The target was UPF0102 protein COA74_10475 from a Gammaproteobacteria bacterium, possibly a single domain of it: MKVTSIELGREAETFAAKMLMDNGLHLIEKNVNFRVGELDLIMKDKDSLVFVEVKRRKQNKFGGALESITAVKKKRLTRAALAYLQRKKLMDKVACRFDLVAVTDTNGQLTAQWIKNIF

The starting design was a 72-residue minibinder: MEEIFEFLKDSEDPPYVKLVLKMFRNRVKDIRKRKLSGKATDKKIKEVLREFLPLLLPDDEEGKKKLIKIIQ

Predicted starting complex, target first:
Amino acid sequence: MKVTSIELGREAETFAAKMLMDNGLHLIEKNVNFRVGELDLIMKDKDSLVFVEVKRRKQNKFGGALESITAVKKKRLTRAALAYLQRKKLMDKVACRFDLVAVTDTNGQLTAQWIKNIF
Amino acid sequence: MEEIFEFLKDSEDPPYVKLVLKMFRNRVKDIRKRKLSGKATDKKIKEVLREFLPLLLPDDEEGKKKLIKIIQ
């Protein structure tokens, strides 16, 4: 049975969510889709909502590449977060932020790098 | 700073802009809680502004030019 790109993405998201929970965050939802964009993980850190982008990739030497998410992508993430806040009637009620978790697959071994406040 | 907010109030996507500005203000609030010098605080705020500014820029070149001129 082949492992699809969807299954690989879900594996990375599950790994990221577990790492974040081990660090005290709480998982609220995964893979929330809106017409304007998609949210990978939605976590709670104390009183803040944290929208987490999960990227799966092979090992590379460029740790900074994960922080250079394009302005277009940031806008799409922000529009998706807006839609989520409106759906949950949380607009103006909670602080929120965007984090990134880069999941690196080295010969089947997953590791994660957590970057807070990517904007 | 105040001019940036006034420029953006008439945007075509007010709820989006409101969210981006709220996130920016929260970051500034957190920076000001740090016990940094005034100069170090201003530097951190400018860095955060540069992170948020692309989210606030209009999609057209005319709007971009107007916003850039305001922040200079």

The site ran along a target helix bearing K74, K75, T78, R79, L82 and L85, across a loop containing D92 and V94, and onto strand residues C96 and F98, with N117 and F119 nearby. The binder met it with its second and third helices and neighbouring loops.

All structures and binding outcomes here were computed by a model rather than measured. Each step made substitutions in the incumbent, the best binder so far, and was judged against it.

## Step 1: K22T and N26S

Both substitutions fell in the binder's second helix, where K22 hydrogen-bonded to the backbone of target V94 and N26 grazed target A95. Carrying them, the binder was predicted to attach about as firmly as before, and the starting design stayed. Neither shorter side chain kept a steady contact, suggesting that the hydrogen bond was dispensable.

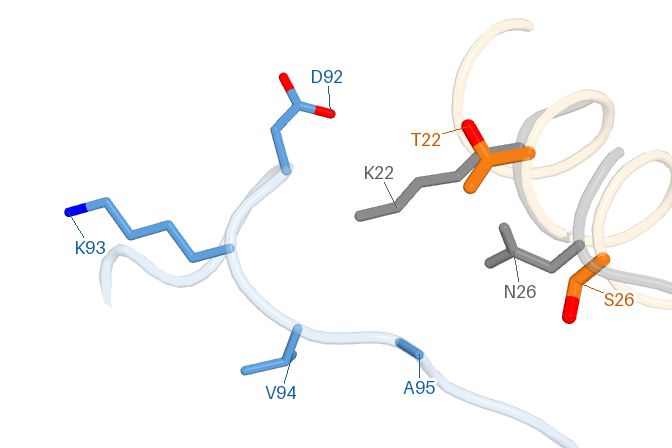
K22T and N26S beside target D92, K93, V94 and A95, with old side chains gray, new ones orange and target residues blue. Each close-up shows one of several predicted models, with close polar atoms joined by dashes; the text counts only contacts that most of the models share.

## Step 2: K18I, L19Q and K22N

In the same helix, K18 formed a salt bridge with target D92, L19 rested against target L82 and L85, and K22 reached the V94 backbone. These substitutions likely made a far looser binder and were dropped. The model could not place the variant confidently. Losing a charge pair and putting a polar amide against two leucines were both plausible costs.

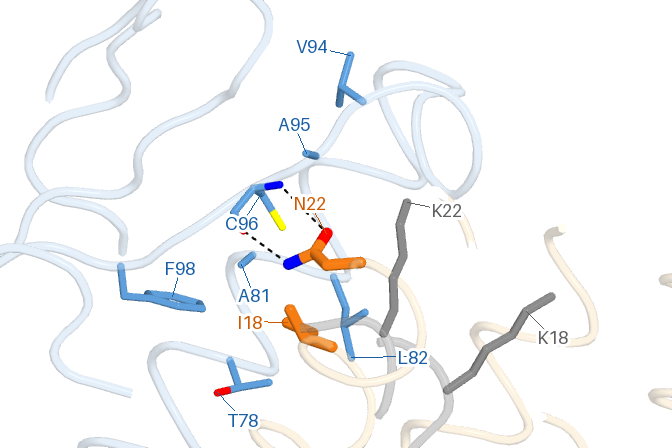
K22N and K18I near target L82, V94, A95 and C96.

## Step 3: L19F, L55F and D59N

L19 lay on the target's leucine pair, third-helix L55 sat against target K74, K75 and F119, and loop residue D59 paired with target K75. The predicted result was a steep decline in binding, with no reliable pose. Phenylalanine kept both leucine positions hydrophobic but may have been too bulky, while asparagine removed a complementary charge.

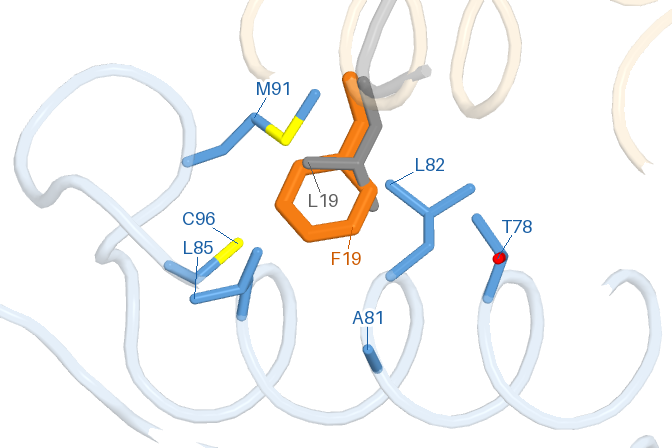
L19F, overlaid on the incumbent's pose, near target T78, L82 and L85.

## Step 4: K22I, M23Q and L57Y

Next to K22 and its hydrogen bond, M23 nestled against target C96, F98 and F119. The backbone of loop residue L57 hydrogen-bonded to target K75. This variant was expected to bind far less avidly than the incumbent, and its placement was uncertain. Glutamine approximates methionine in length, but its amide probably suited that nonpolar patch poorly.

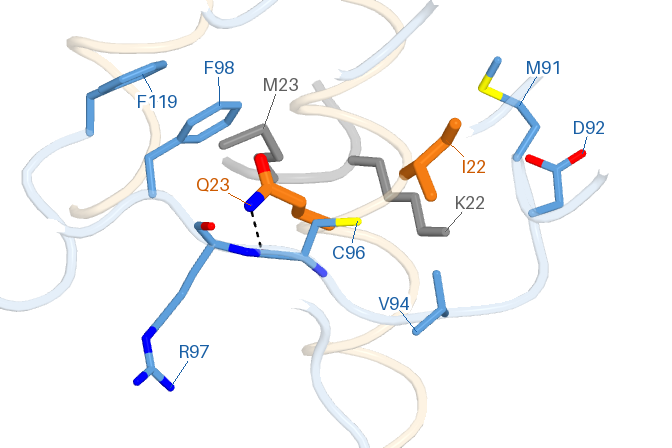
M23Q and K22I near target V94, C96, F98 and F119.

## Step 5: P15M and Y16Q

At the start of the second helix, P15 touched target L82 and Y16 leaned on target T78 and R79. The variant's modelled grip loosened sharply, leaving no dependable pose. Glutamine lacks tyrosine's broad packing face, and replacing proline might have altered how the helix began.

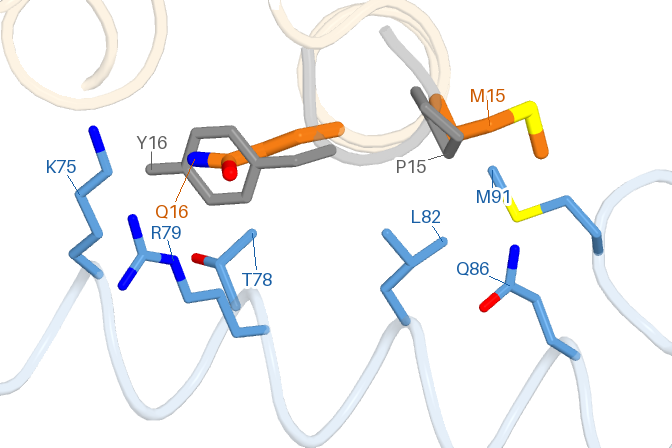
Y16Q and P15M near target T78, R79, L82 and Q86.

## Step 6: Y16L, L19R and L55Y

All three original residues bore on the target helix: Y16 at T78 and R79, L19 at L82 and L85, and L55 at K74 and K75, as well as F119 beyond it. With these substitutions, the binder was predicted to attach much less firmly. No convincing complex emerged. Arginine's charge against two leucines was one likely liability, alongside two changes in packing shape.

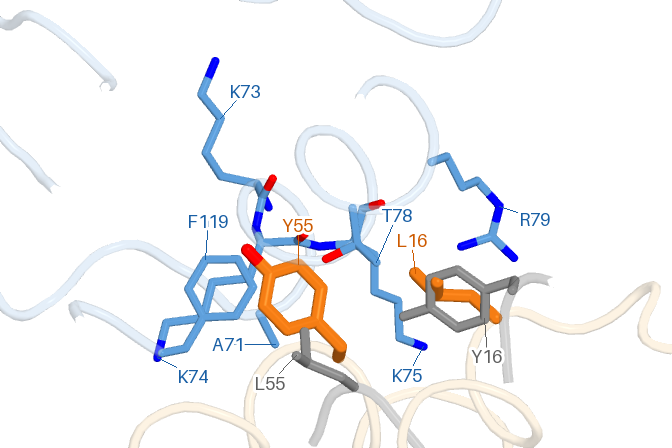
L55Y and Y16L, overlaid on the incumbent's pose, near target K74, K75, T78, R79 and F119.

## Step 7: D13V, Y16L and L55M

Loop residue D13 formed a salt bridge with target R79, which Y16 also touched, while L55 lay against target K74, K75 and F119. The trio likely made a looser binder, again without a trustworthy pose. The decline was milder than in step 6, which shared Y16L, perhaps because L19 survived or because flexible methionine fitted better than tyrosine.

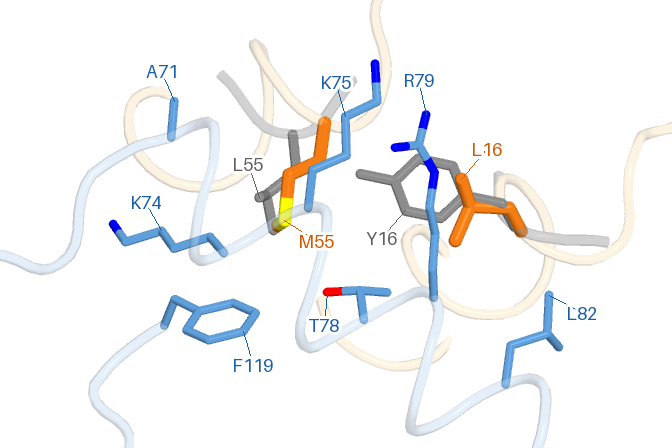
L55M and Y16L near target K74, K75, T78, R79 and F119.

## Step 8: V20H, N26Y and L57E

V20 and N26 only brushed target T78 and A95, respectively, and L57 met target K75 through its backbone. Computed binding fell steeply, and the variant could not be placed with confidence. Such light contacts did not explain the loss, though the larger rings may have crowded the interface or disturbed the binder's fold.

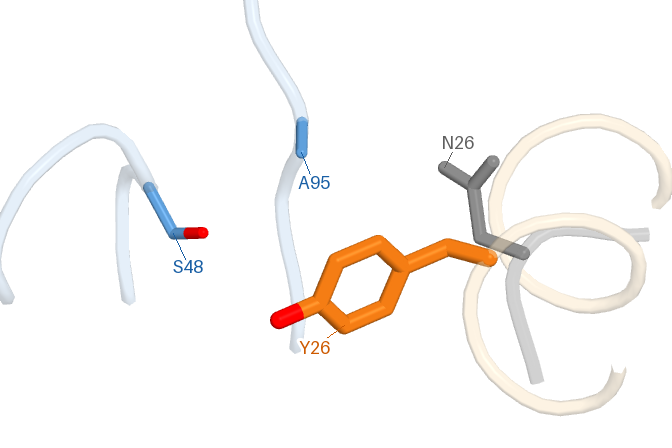
N26Y near target S48 and A95.

## Step 9: E3W and P54A

E3, in the first helix, had no steady target contact, and P54, in the third, skimmed target A71 and K75. The variant was expected to bind more avidly, and it became the incumbent.

W3 stayed clear of the target and A54 only grazed K75. Binder K22 gained a hydrogen bond to the target M91 backbone, while D13 lost its bridge to R79 and M23 lost touch with F119. These shifts did not readily explain the gain. Replacing proline may have steadied the third helix, but neither substitution was tested alone.

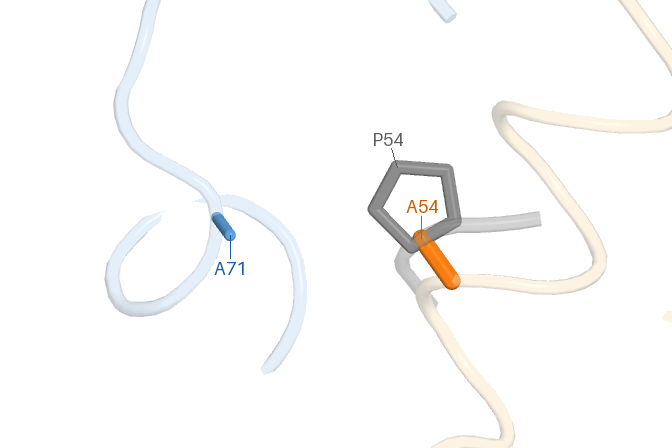
P54A beside target A71.

## Step 10: L19E, K22F and R27F

Along the second helix, L19 covered target L82 and L85, K22 bonded to the target backbone at M91 and V94, and R27 rested on target N117. The predicted grip loosened greatly, and no clear pose remained. Burying glutamate against leucines would be costly, and the phenylalanines brought rigid bulk toward polar partners.

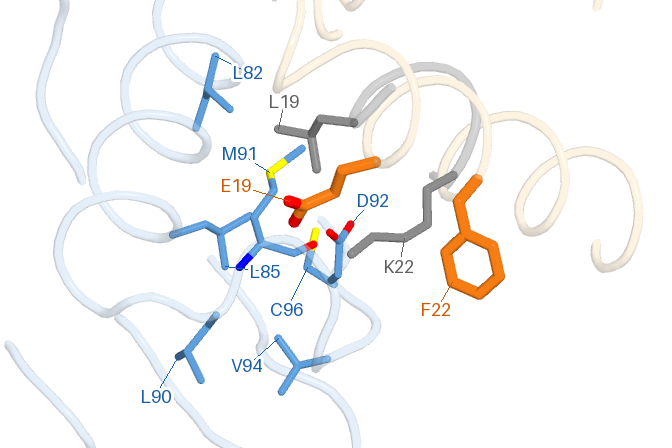
L19E and K22F, overlaid on the incumbent's pose, near target L82, L85, M91 and V94.

## Step 11: Y16D, M23I and A54E

Y16 lay against target T78 and R79, M23 against target C96 and F98, and A54 just reached target K75. So changed, the binder was predicted to attach far less firmly, with its position unresolved. Acids near the target's basic residues evidently did not make up for whatever was lost, possibly the tyrosine ring's coverage or methionine's reach.

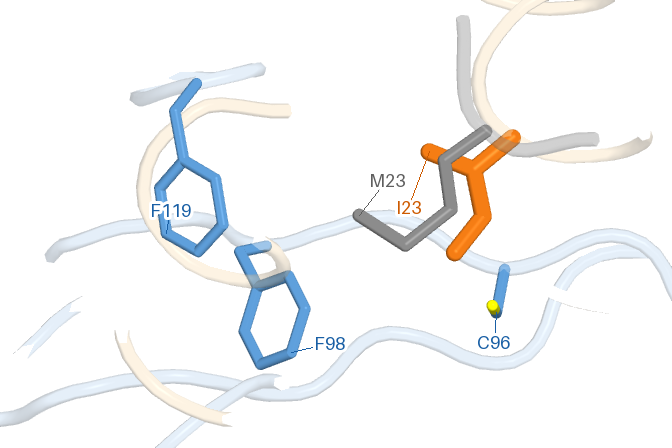
M23I, overlaid on the incumbent's pose, near target C96, F98 and F119.

## Step 12: L19R and R27K

L19 contacted target L82 and L85, and R27 contacted target N117. The pair likely made a much looser binder, for which the model found no convincing placement. Since R27K conserved charge, suspicion fell mainly on L19R, which put a charged group on a hydrophobic surface, as it had in step 6.

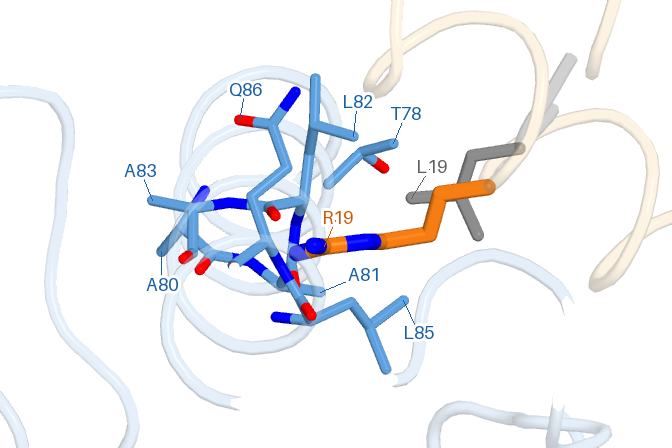
L19R, overlaid on the incumbent's pose, near target T78, L82, L85 and Q86.

## Step 13: P15F, R27I and F52I

P15 sat on target L82, R27 on target N117, and third-helix F52 on target F119. The modelled outcome was a large decline in binding, without a credible pose. Isoleucine removed an aromatic pairing at position 52, and phenylalanine may have been too large at position 15.

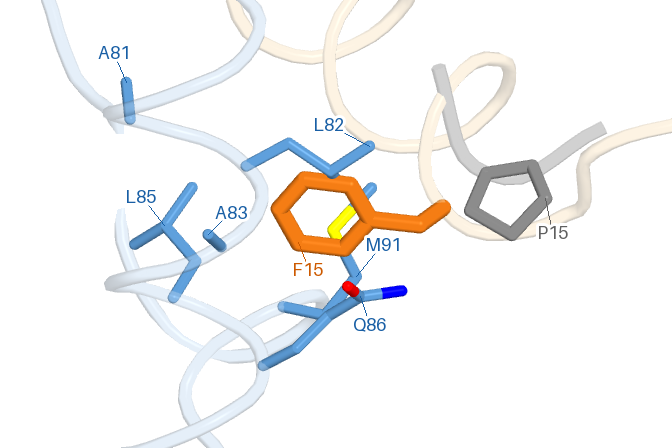
P15F, overlaid on the incumbent's pose, near target L82, L85, Q86 and M91.

## Step 14: E51S, F52V and L55I

In the third helix, E51 formed a salt bridge with target K74, while F52 and L55 shared target F119, with L55 also touching K74 and K75. The variant was expected to bind far less avidly, and its pose was unreliable. Beyond the lost charge pair, valine and isoleucine branch close to the backbone, which may have weakened both the helix and its packing.

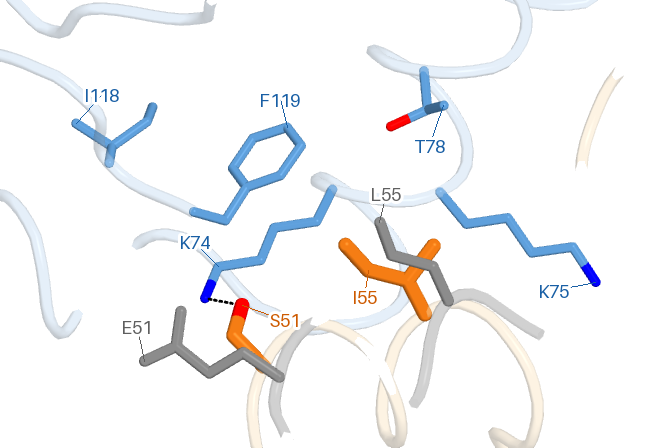
L55I and E51S near target K74, K75, T78 and F119.

## Step 15: E12Q, K18R and L57P

Loop residue E12 had no steady target contact, K18 by now only brushed target M91 and D92, and the L57 backbone bonded to target K75. The predicted grip tightened greatly, making this the new incumbent.

R18 lay against M91 and formed a salt bridge with D92. Neither Q12 nor P57 held a steady contact, and binder K22 lost its bond to M91. Arginine's reach and flat, charged tip offered the most visible explanation, though proline may also have stiffened its loop. The three effects could not be separated.

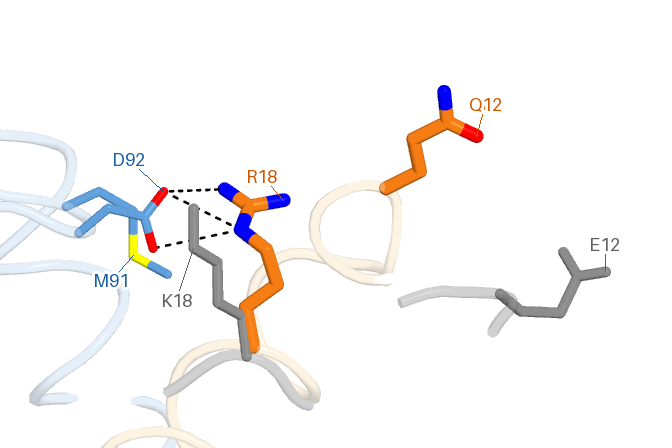
K18R and E12Q, with target M91 and D92.

## Step 16: P15N and D30E

At opposite ends of the second helix, P15 touched target L82 and D30 had no steady partner. Carrying both substitutions, the binder was predicted to attach about as firmly, so the incumbent stayed.

N15 still met L82, and E30 grazed target N117. Binder K22 regained its bond to target M91, while Y16 lost a contact it had acquired with L82. Position 15 apparently did not require proline, at least when the replacement was small.

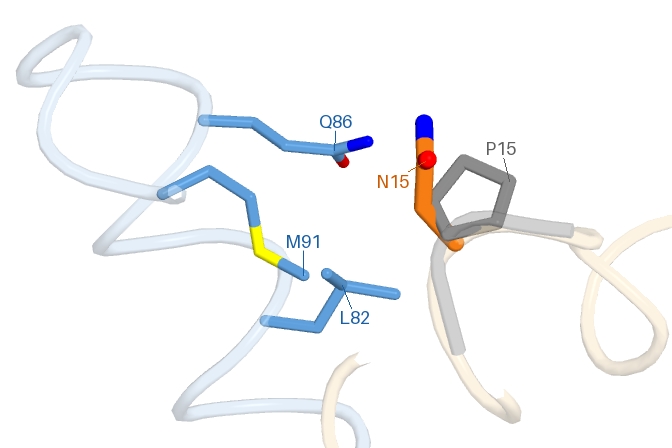
P15N near target L82, Q86 and M91.

## Step 17: V20N, M23F and A54Y

V20 and A54 lightly touched target T78 and K75, respectively, and M23 fitted against target C96 and F98. These substitutions likely made a far looser binder, with no secure pose. The rings may have been too bulky, and asparagine may have unsettled the helix. Like glutamine and isoleucine before it, phenylalanine lacked methionine's combination of flexibility and hydrophobicity.

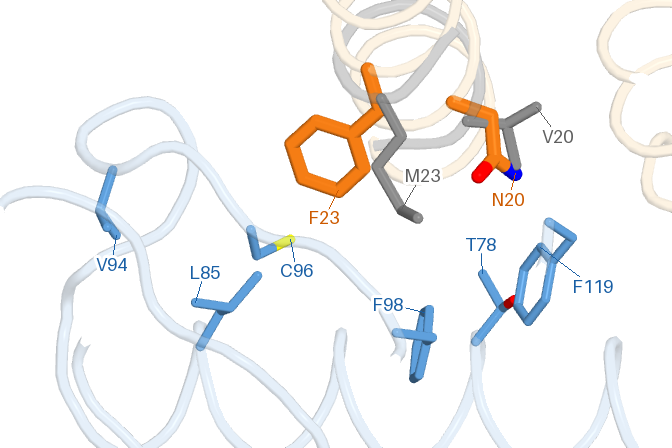
M23F and V20N, overlaid on the incumbent's pose, near target T78, C96, F98 and F119.

## Step 18: Y16E and E51A

Y16 spanned target T78, R79 and L82, and E51 paired with target K74. Predicted binding declined, and the incumbent was kept.

E16 formed a salt bridge with R79 and still touched L82, but no longer T78. A51 made no steady contact, and binder R18 lost its packing against target M91. The new charge pair apparently could not repay the combined loss of the ring and the K74 bridge.

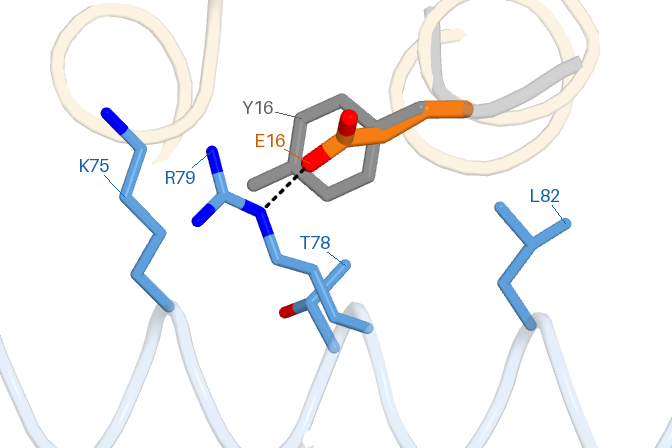
Y16E near target K75, T78, R79 and L82.

## What the predictions favor

The best design came from step 15 and carried E3W, E12Q, K18R, P54A and L57P. It was predicted to bind far better than the start, with a confidently modelled interface: MEWIFEFLKDSQDPPYVRLVLKMFRNRVKDIRKRKLSGKATDKKIKEVLREFLALLPPDDEEGKKKLIKIIQ

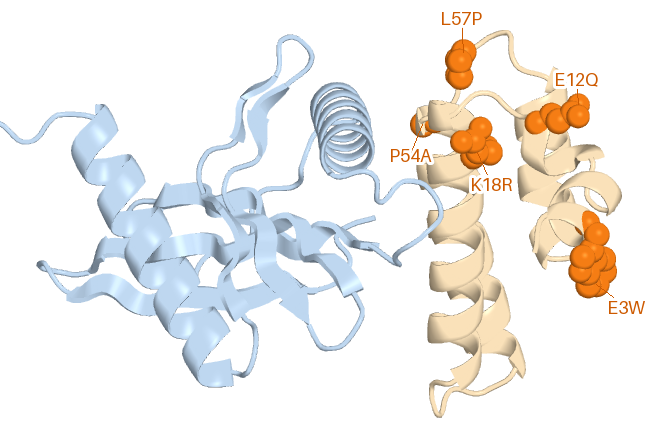
The final complex, with the target pale blue, the binder pale orange and side chains that differ from the start shown as orange spheres.

The predictions favor a closely fitted hydrophobic centre: binder L19 on target L82 and L85, M23 on target C96 and F98, and F52 and L55 on target F119. The aromatic Y16 extends it across target T78, R79 and L82. Every variant that altered one of these five binder positions fared worse, although each also carried other substitutions.

At the rim, the predictions favor complementary charges, with binder R18 at target D92 and M91 and binder E51 at target K74, plus the retained R27 against target N117. There appears to be room for proline or asparagine at binder position 15, threonine at 22, a helix-friendly alanine at 54 and proline at 57. They argue against polar or charged side chains at 19, giving up the rings at 16 and 52, and bulkier or more branched replacements at 23 and 55.